The target was a pentapeptide repeat protein from Pseudomonadota, whose residues appear without a prefix: MQVQIDSQTFDRTLPSTTGWEENSFWYCTFTGLNEEGGSIDSAFLSCKFAHCEWYWGLFNMAVFVGVKFTDCTFRGTSFAGCKFVECEFVRCHFTTDNLGGSCSFNDTRWYSCSQSGTRGIEHVFKDAF

The starting antibody Fv had heavy (H:) and light (L:) chains, each numbered sequentially: VH: QVQLVQSGAEVKKPGASVKVSCKGSGYTFESRPIHWVRQAPGQRLEWIGEIVPMIDKPYYNQKFKGRVTLTVDISASTAYMELSSLRSEDTAVYYCARYAYDSVKNEFSSVWGQGTLVTVSS VL: DVVMTQSPLSLPVTPGEPASISCRSSQSVLRKNGKTHLNWYLQKPGQSPQLLIYGVSNRASGVPDRFSGSGSGTDFTLKISRVEAEDVGVYYCMQASKETLTFGQGTKVEIK

Modelled complex:
């Protein structure tokens, strides 16, 4: 079931009535999320993520359009079938889990994205920047 | 070959601090996590925390609640573990270990330092 | 924290005989991606721990094929098909499927 969530700010947690599955978020701000595990298969349009962490997350067929990620960390997180369109990554880290397992990007597409001060994604972004 | 060499044994009094070093060689130091683990006499291995040098961000076992500080000096290829407000229960051998997934060989590896005995006695 | 419980804690063996060590976790250590990071280490007398098995069943480089690991969910086993004198020491299981790493109590394997 798809729900459009518009112009809301989520601080540190999502409410129990809001999930990561089959929703669309428009002009939303997500601050200080700290997620361990979990599957994200929503669409995000003109959203902002700040100081968020994902550890062993799965972004599954997620779509990001015009989204800005600032000071976010992804540890051992998988991106499967995702699309990033005109997204910006500022001071983000894509790094290993506790056993040195890297983030993975399978069947994931990047269109006109940019980054500054972001580490651990150079091999994925080298042709896209 | 990958090698981790730790600083020498230390004897400390309760309330003091200790700083153990771990120098890595034979690999790209900044790209792999360094873990710290201790073993008190006759006891199990206990995880203290980890740091990934590239992002210079430590992650701690909550049991050590603000008493431990993990740092790195990338130019010296050295990781440090500092434990403050020492108690007799902190007497243990302290190990550093480097964990890595080798994506070319599809193999995990774990290389440990020789250990550093820290003795806390009054 | 995930508590890891090993049995037996002491395992006297005769060279050439098999040995089996159990490790149980207080909660599932299966990640949502279907992977389980359950490792086995051997600490020989006076030495640092050395990796034997990673990811439940994968032998680390240089580890003889007499060592094998199995299990799922909360129950894991290390087997040594034919114990040799060089295998004495303390065996630890360790889970890394959570952010905090935890070790079992250890199983002391000795020749008798």
């Amino acid at each position: 079931m798809q729900v459009q969530i518009d112009s809301q700010t989520f601080d540190r947690t999502l409410p129990s009535t809001t999930g990561w599955e089959e929703n669309s978020f428009w002009y939303c701000t997500f601050t200080g999320l700290n997620e361990e595990g979990g599957s994200i298969d929503s669409a995000f349009l003109s959203c902002k993520f700040a100081h968020c962490e994902w550890y062993w997350g799965l972004f599954n067929m997620a779509v990001f359009v015009g989204v800005k990620f600032t000071d976010c960390t992804f540890r051992g997180t998988s991106f499967a079938g995702c699309k990033f369109v005109e997204c910006e990554f500022v001071r983000c880290h894509f790094t290993t889990d506790n056993l040195g397992g890297s983030c993975s990007f399978n069947d994931t597409r990047w269109y006109s994205c940019s980054q500054s001060g972001t580490r651990g994604i150079e091999h994925v972004f080298k042709d896209a920047f | 070959q990958v090698q981790l060499v730790q600083s020498g044994a230390e004897v400390k009094k309760p309330g003091a601090s200790v700083k153990v070093s771990c120098k890595g060689s034979g690999y790209t130091f900044e790209s792999r996590p360094i873990h710290w683990v201790r073993q008190a006499p006759g006891q199990r291995l206990e995880w203290i925390g980890e740091i990934v040098p590239m992002i210079d961000k430590p992650y701690y076992n909550q049991k050590f609640k603000g008493r431990v500080t993990l740092t790195v000096d990338i130019s010296a290829s050295t990781a440090y573990m500092e434990l403050s407000s020492l108690r007799s229960e902190d007497t243990a051998v302290y190990y550093c270990a480097r964990y890595a997934y080798d994506s070319v060989k599809n193999e995990f590896s774990s290389v440990w330092g020789q250990g550093t005995l820290v003795t806390v006695s009054s | 924290d995930v508590v890891m419980t090993q049995s037996p804690l002491s395992l006297p063996v005769t060279p050439g005989e098999p040995a089996s060590i159990s490790c149980r976790s207080s909660q599932s250590v299966l990640r949502k991606n279907g992977k389980t990071h359950l490792n086995w280490y051997l600490q020989k007398p006076g030495q640092s721990p050395q990796l034997l098995i990673y990811g439940v069943s994968n032998r680390a480089s240089g580890v003889p094929d007499r060592f094998s690991g199995s299990g799922s969910g909360t129950d894991f086993t290390l087997k040594i098909s034919r114990v040799e004198a060089e295998d004495v020491g303390v065996y630890y299981c360790m889970q890394a499927s959570k952010e905090t790493l935890t070790f079992g109590q250890g199983t002391k394997v000795e020749i008798k």

All structures and binding outcomes described here were predicted by computation, and none was measured experimentally.

The first design carried H:S31D, at a CDR-H1 serine with no steady target contact. The mutation was predicted to improve binding and became part of the baseline. The aspartate only grazed T96, but H:E30 gained a salt bridge with R119 and L:R31 a hydrogen bond to N98, so the benefit may have been indirect.

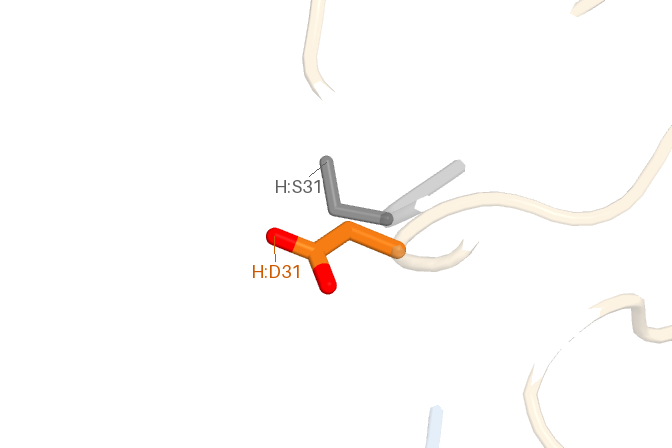
H:S31D is shown with the old side chain gray and the new one orange; target residues, blue in close-ups, were too distant to draw. These views use one predicted model apiece and draw its polar contacts as dashes; the text counts only contacts that most of the models share.

H:E30R+H:R32F+L:R31N replaced three charged residues. H:E30 had paired with R119, H:R32 had brushed T96 and G100, and L:R31 in CDR-L1 had packed against W56, formed a salt bridge with D97 and hydrogen-bonded to N98. The result was a predicted gain, and all three mutations were kept. H:R30 lay against R119 despite their like charges, H:F32 made no steady contact, and L:N31 retained only the W56 packing. These contacts did not explain the gain, and no single mutation could be credited.

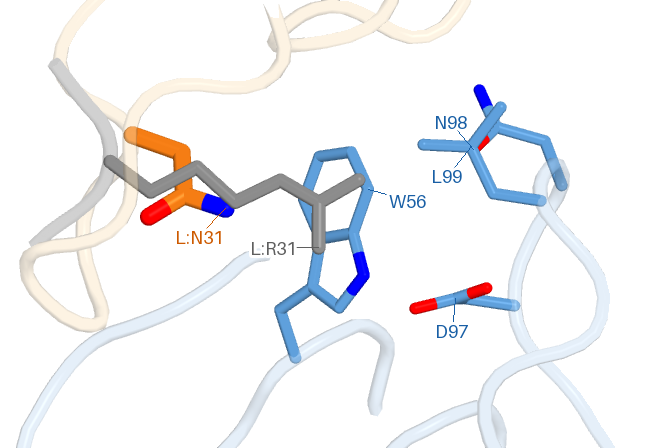
L:R31N is shown with target W56, D97, N98 and L99.

Next came H:H35E+H:F108I+L:N31Y. H:H35 had packed against N98 and hydrogen-bonded to its backbone, while H:F108 had rested on L99 and L:N31 on W56. Predicted binding was about the same, and the baseline stood. L:Y31 hydrogen-bonded to E36 and spread across E36, G37 and W56, and CDR-L3 gained hydrogen bonds. However, H:E35 lost the backbone bond and H:I108 only skimmed L99, so the changes on the two chains may have cancelled.

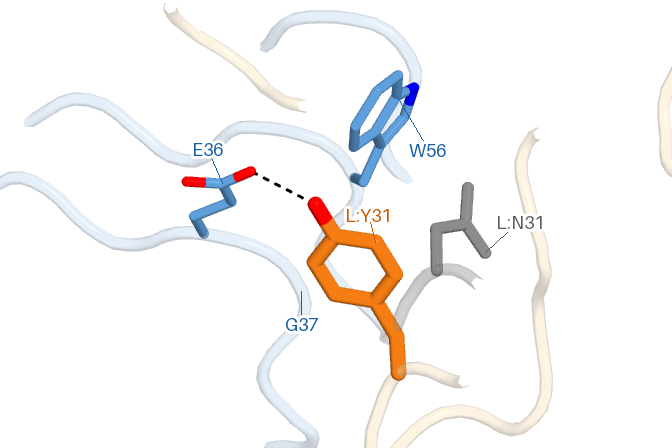
L:N31Y is shown with target E36, G37 and W56.

H:Y101V replaced a CDR-H3 tyrosine that lightly touched L99 and G100. It made little difference to predicted binding and was not kept. The valine packed against G100 and G101 and formed a backbone-to-backbone hydrogen bond with G100, while H:P33 lost its packing against N98. The aromatic ring therefore appeared dispensable.

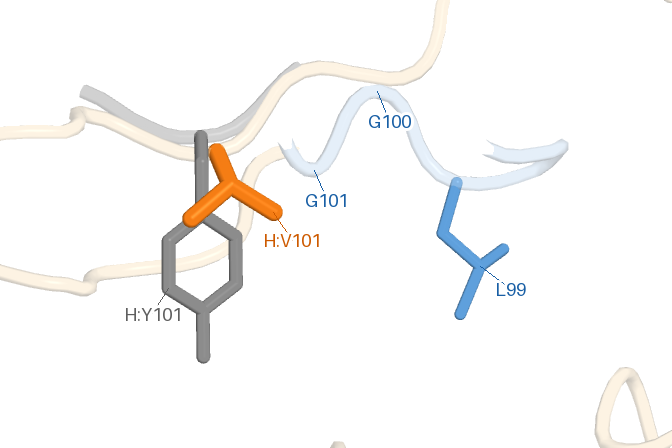
H:Y101V is shown beside target L99, G100 and G101.

Also in CDR-H3, H:F108R put a charged side chain where phenylalanine had packed against L99. The predicted effect was neutral, leaving the baseline unchanged. The arginine hydrogen-bonded to the L99 backbone, which may have offset the loss of nonpolar packing there and between H:P33 and G100.

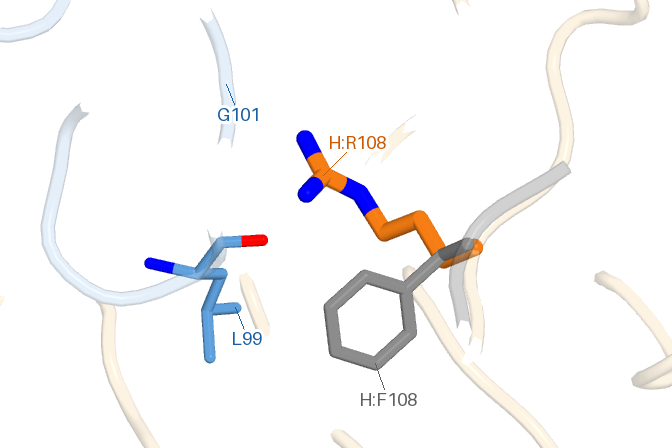
H:F108R is shown with target L99 and G101.

H:P33H changed the CDR-H1 proline that sat against N98 and G100. A large predicted loss followed, and the proline was retained. The complex could not be modelled reliably, so the new contacts were unknown. Histidine may have been too bulky beside this target loop, or proline's rigidity may have been needed to shape CDR-H1.

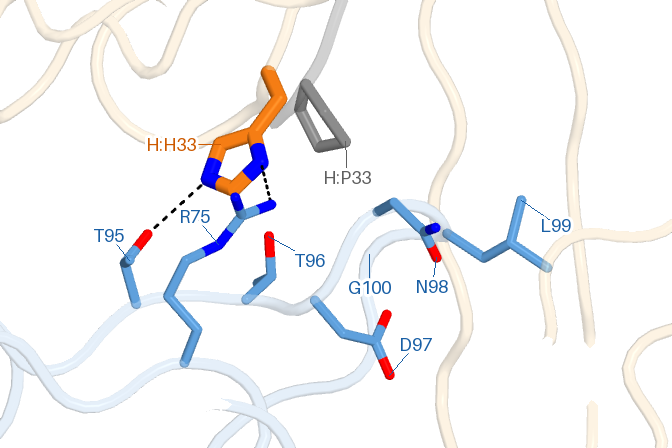
H:P33H is shown with target R75 and the segment from T95 to G100.

H:D31T replaced the aspartate that grazed T96. It was predicted to impair binding severely and was dropped. No dependable binding geometry emerged to explain the loss. Because aspartate outperformed both serine and threonine, its charge or its influence on loop shape may have mattered more than direct contact.

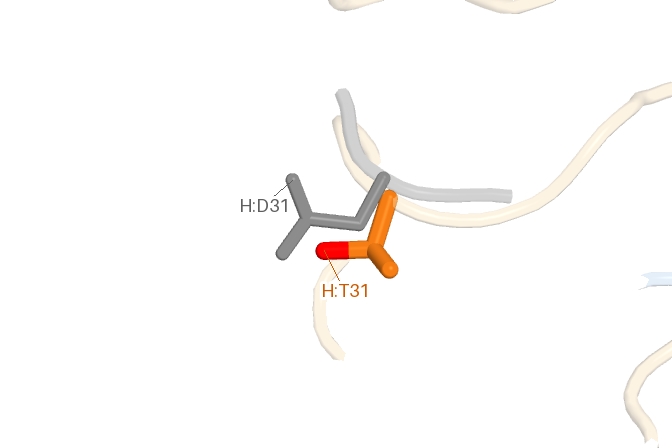
H:D31T is shown with no target residue near enough to draw.

In CDR-L3, L:S97M altered a serine in marginal contact with E36 and W56. This design gave a large predicted gain and became the baseline. The backbone of L:M97 hydrogen-bonded to N98, neighbouring L:K98 gained packing against E36 and Y55, and H:F32 settled onto T96. Packing was lost between H:P33 and G100, H:Y59 and R75, and L:K32 and G37. Since the new bond came from the backbone, methionine probably helped by repositioning the loop.

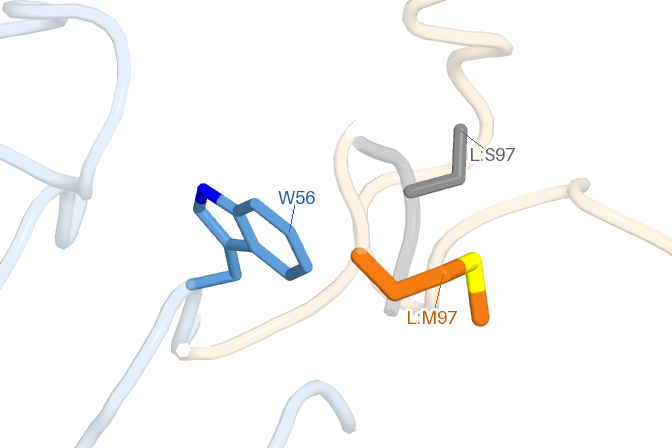
L:S97M is shown beside target W56.

H:A100S added a hydroxyl to a CDR-H3 alanine at the edge of L99 and G100. Predicted binding stayed level, and the alanine remained. The serine made the same faint contacts, suggesting that its hydroxyl found no partner. A new salt bridge between H:R30 and E122 brought no evident benefit.

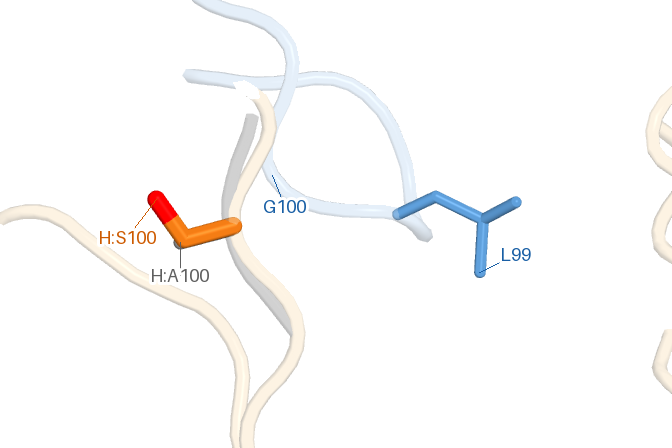
H:A100S is shown with target L99 and G100.

L:N31M+L:A96K+L:L101H changed the asparagine on W56, a CDR-L3 alanine packed against L99, and a leucine that brushed N98 and L99. Together they were predicted to impair binding greatly, and none was carried forward. L:M31 packed against E36 and W56, L:K96 still met L99, and L:H101 hydrogen-bonded to N98. The heavy chain gained backbone hydrogen bonds, although H:R30 lost its packing against R119. Burying a lysine charge beside nonpolar L99 could have outweighed the added bonds, but that mutation was not tested alone.

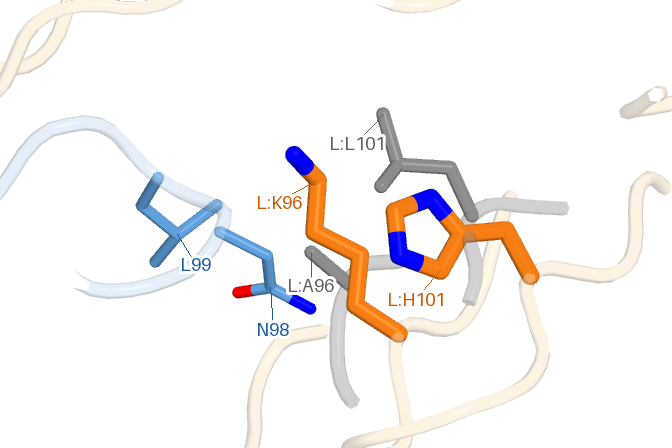
L:A96K+L:L101H is shown with target N98 and L99.

H:P33R returned to the CDR-H1 proline, which by then lay in light contact with R75, T96, D97 and N98. The predicted loss was large, and the baseline was retained. The arginine hydrogen-bonded to T96 and the D97 backbone and packed against N98, but brought its positive charge close to R75. H:F32, H:M54 and H:I55 lost their packing against T96, T95 and T73, respectively. Repulsion may have contributed, but the similar result with histidine pointed to a need for a compact or rigid residue.

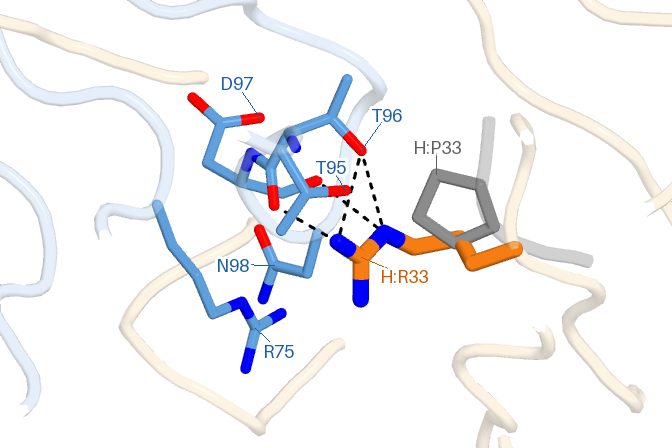
H:P33R is shown with target R75 and the segment from T95 to N98.

The next design combined H:I55Y+H:Y101F+L:T100I. H:I55 in CDR-H2 had packed against the strand residues T73 and H93, H:Y101 had shared a backbone hydrogen bond with G100, and L:T100 had grazed N98. No appreciable change in binding was predicted, and the mutations were set aside. H:Y55 extended the packing to T95, while the other two positions kept their contacts. Gains elsewhere, including a salt bridge from L:E99 to R75, may have been balanced by packing lost at H:R30, H:F32 and H:M54.

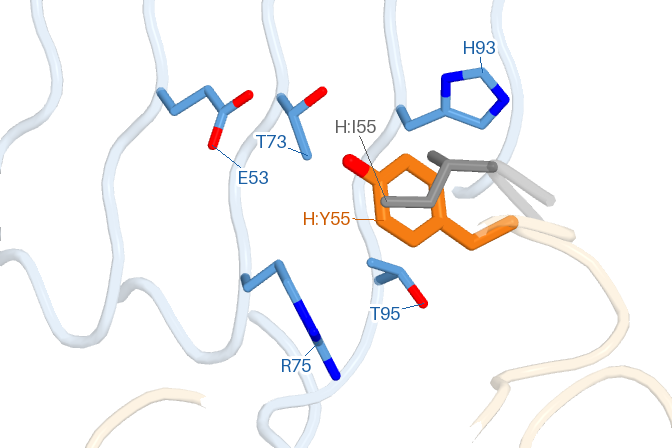
H:I55Y is shown with target E53, T73, R75, H93 and T95.

L:K98P replaced the CDR-L3 lysine lying across E36, Y55 and W56. Predicted binding was comparable to the baseline, which kept its lysine. Proline covered the same residues, and H:R30 gained a salt bridge with E122. Packing thus seemed more relevant than positive charge at this position.

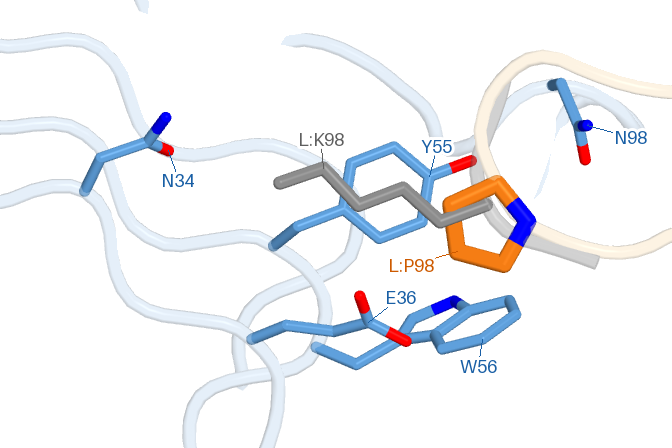
L:K98P is shown with target N34, E36, Y55, W56 and N98.

L:E99D shortened a glutamate that only skimmed Y55 and N98. The mutation was predicted to be neutral and was not adopted. The aspartate had no persistent target contact, consistent with a peripheral position.

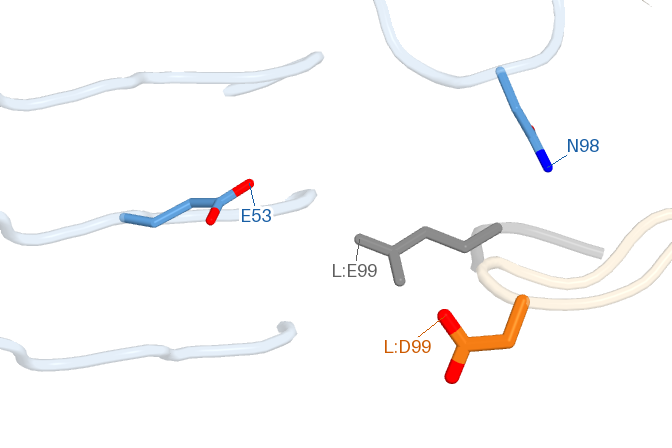
L:E99D is shown with target E53 and N98.

The best design overall carried H:E30R+H:S31D+H:R32F+L:R31N+L:S97M and showed a large predicted gain over the start, with a confidently modelled interface: VH: QVQLVQSGAEVKKPGASVKVSCKGSGYTFRDFPIHWVRQAPGQRLEWIGEIVPMIDKPYYNQKFKGRVTLTVDISASTAYMELSSLRSEDTAVYYCARYAYDSVKNEFSSVWGQGTLVTVSS VL: DVVMTQSPLSLPVTPGEPASISCRSSQSVLNKNGKTHLNWYLQKPGQSPQLLIYGVSNRASGVPDRFSGSGSGTDFTLKISRVEAEDVGVYYCMQAMKETLTFGQGTKVEIK

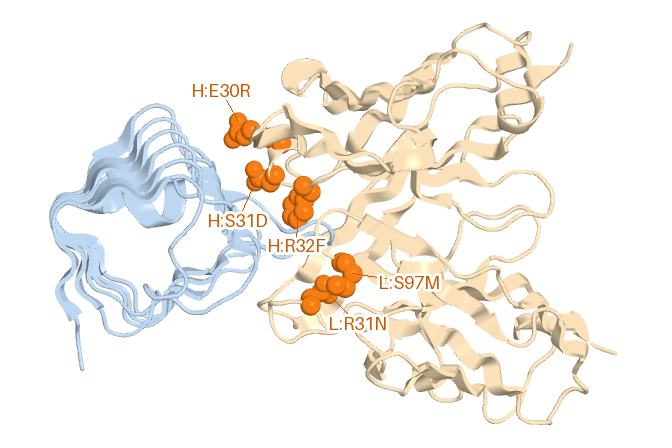
The final complex is shown with the target pale blue, the binder pale orange and side chains that differ from the start as orange spheres.

Overall, the predictions favored a binder that enclosed the target loop from T96 to G100. H:H35 and the L:M97 backbone hydrogen-bonded to N98, the H:Y101 backbone bonded to G100, and H:Y99, H:F108, L:H37 and L:A96 surrounded L99. On one flank, L:N31, L:K32, L:N33 and L:K98 covered the patch formed by E36, Y55 and W56. On the other, acidic H:E50 paired with R75, while nonpolar H:M54 and H:I55 covered T73, H93 and T95. Several of these positions were never varied, so their roles rested on modelled contacts alone.

The clearest predicted preferences were for methionine at L:97, aspartate at H:31 and proline at H:33. There was more latitude at H:101, H:108 and L:98, which accepted valine, arginine and proline, respectively, and at H:100 and L:99, which accepted conservative changes. The predictions argued against bulky or basic residues at H:33, threonine at H:31 and, less certainly, lysine at L:96. They favored preserving the fit around N98 and L99, since extra hydrogen bonds alone did not reliably improve predicted binding.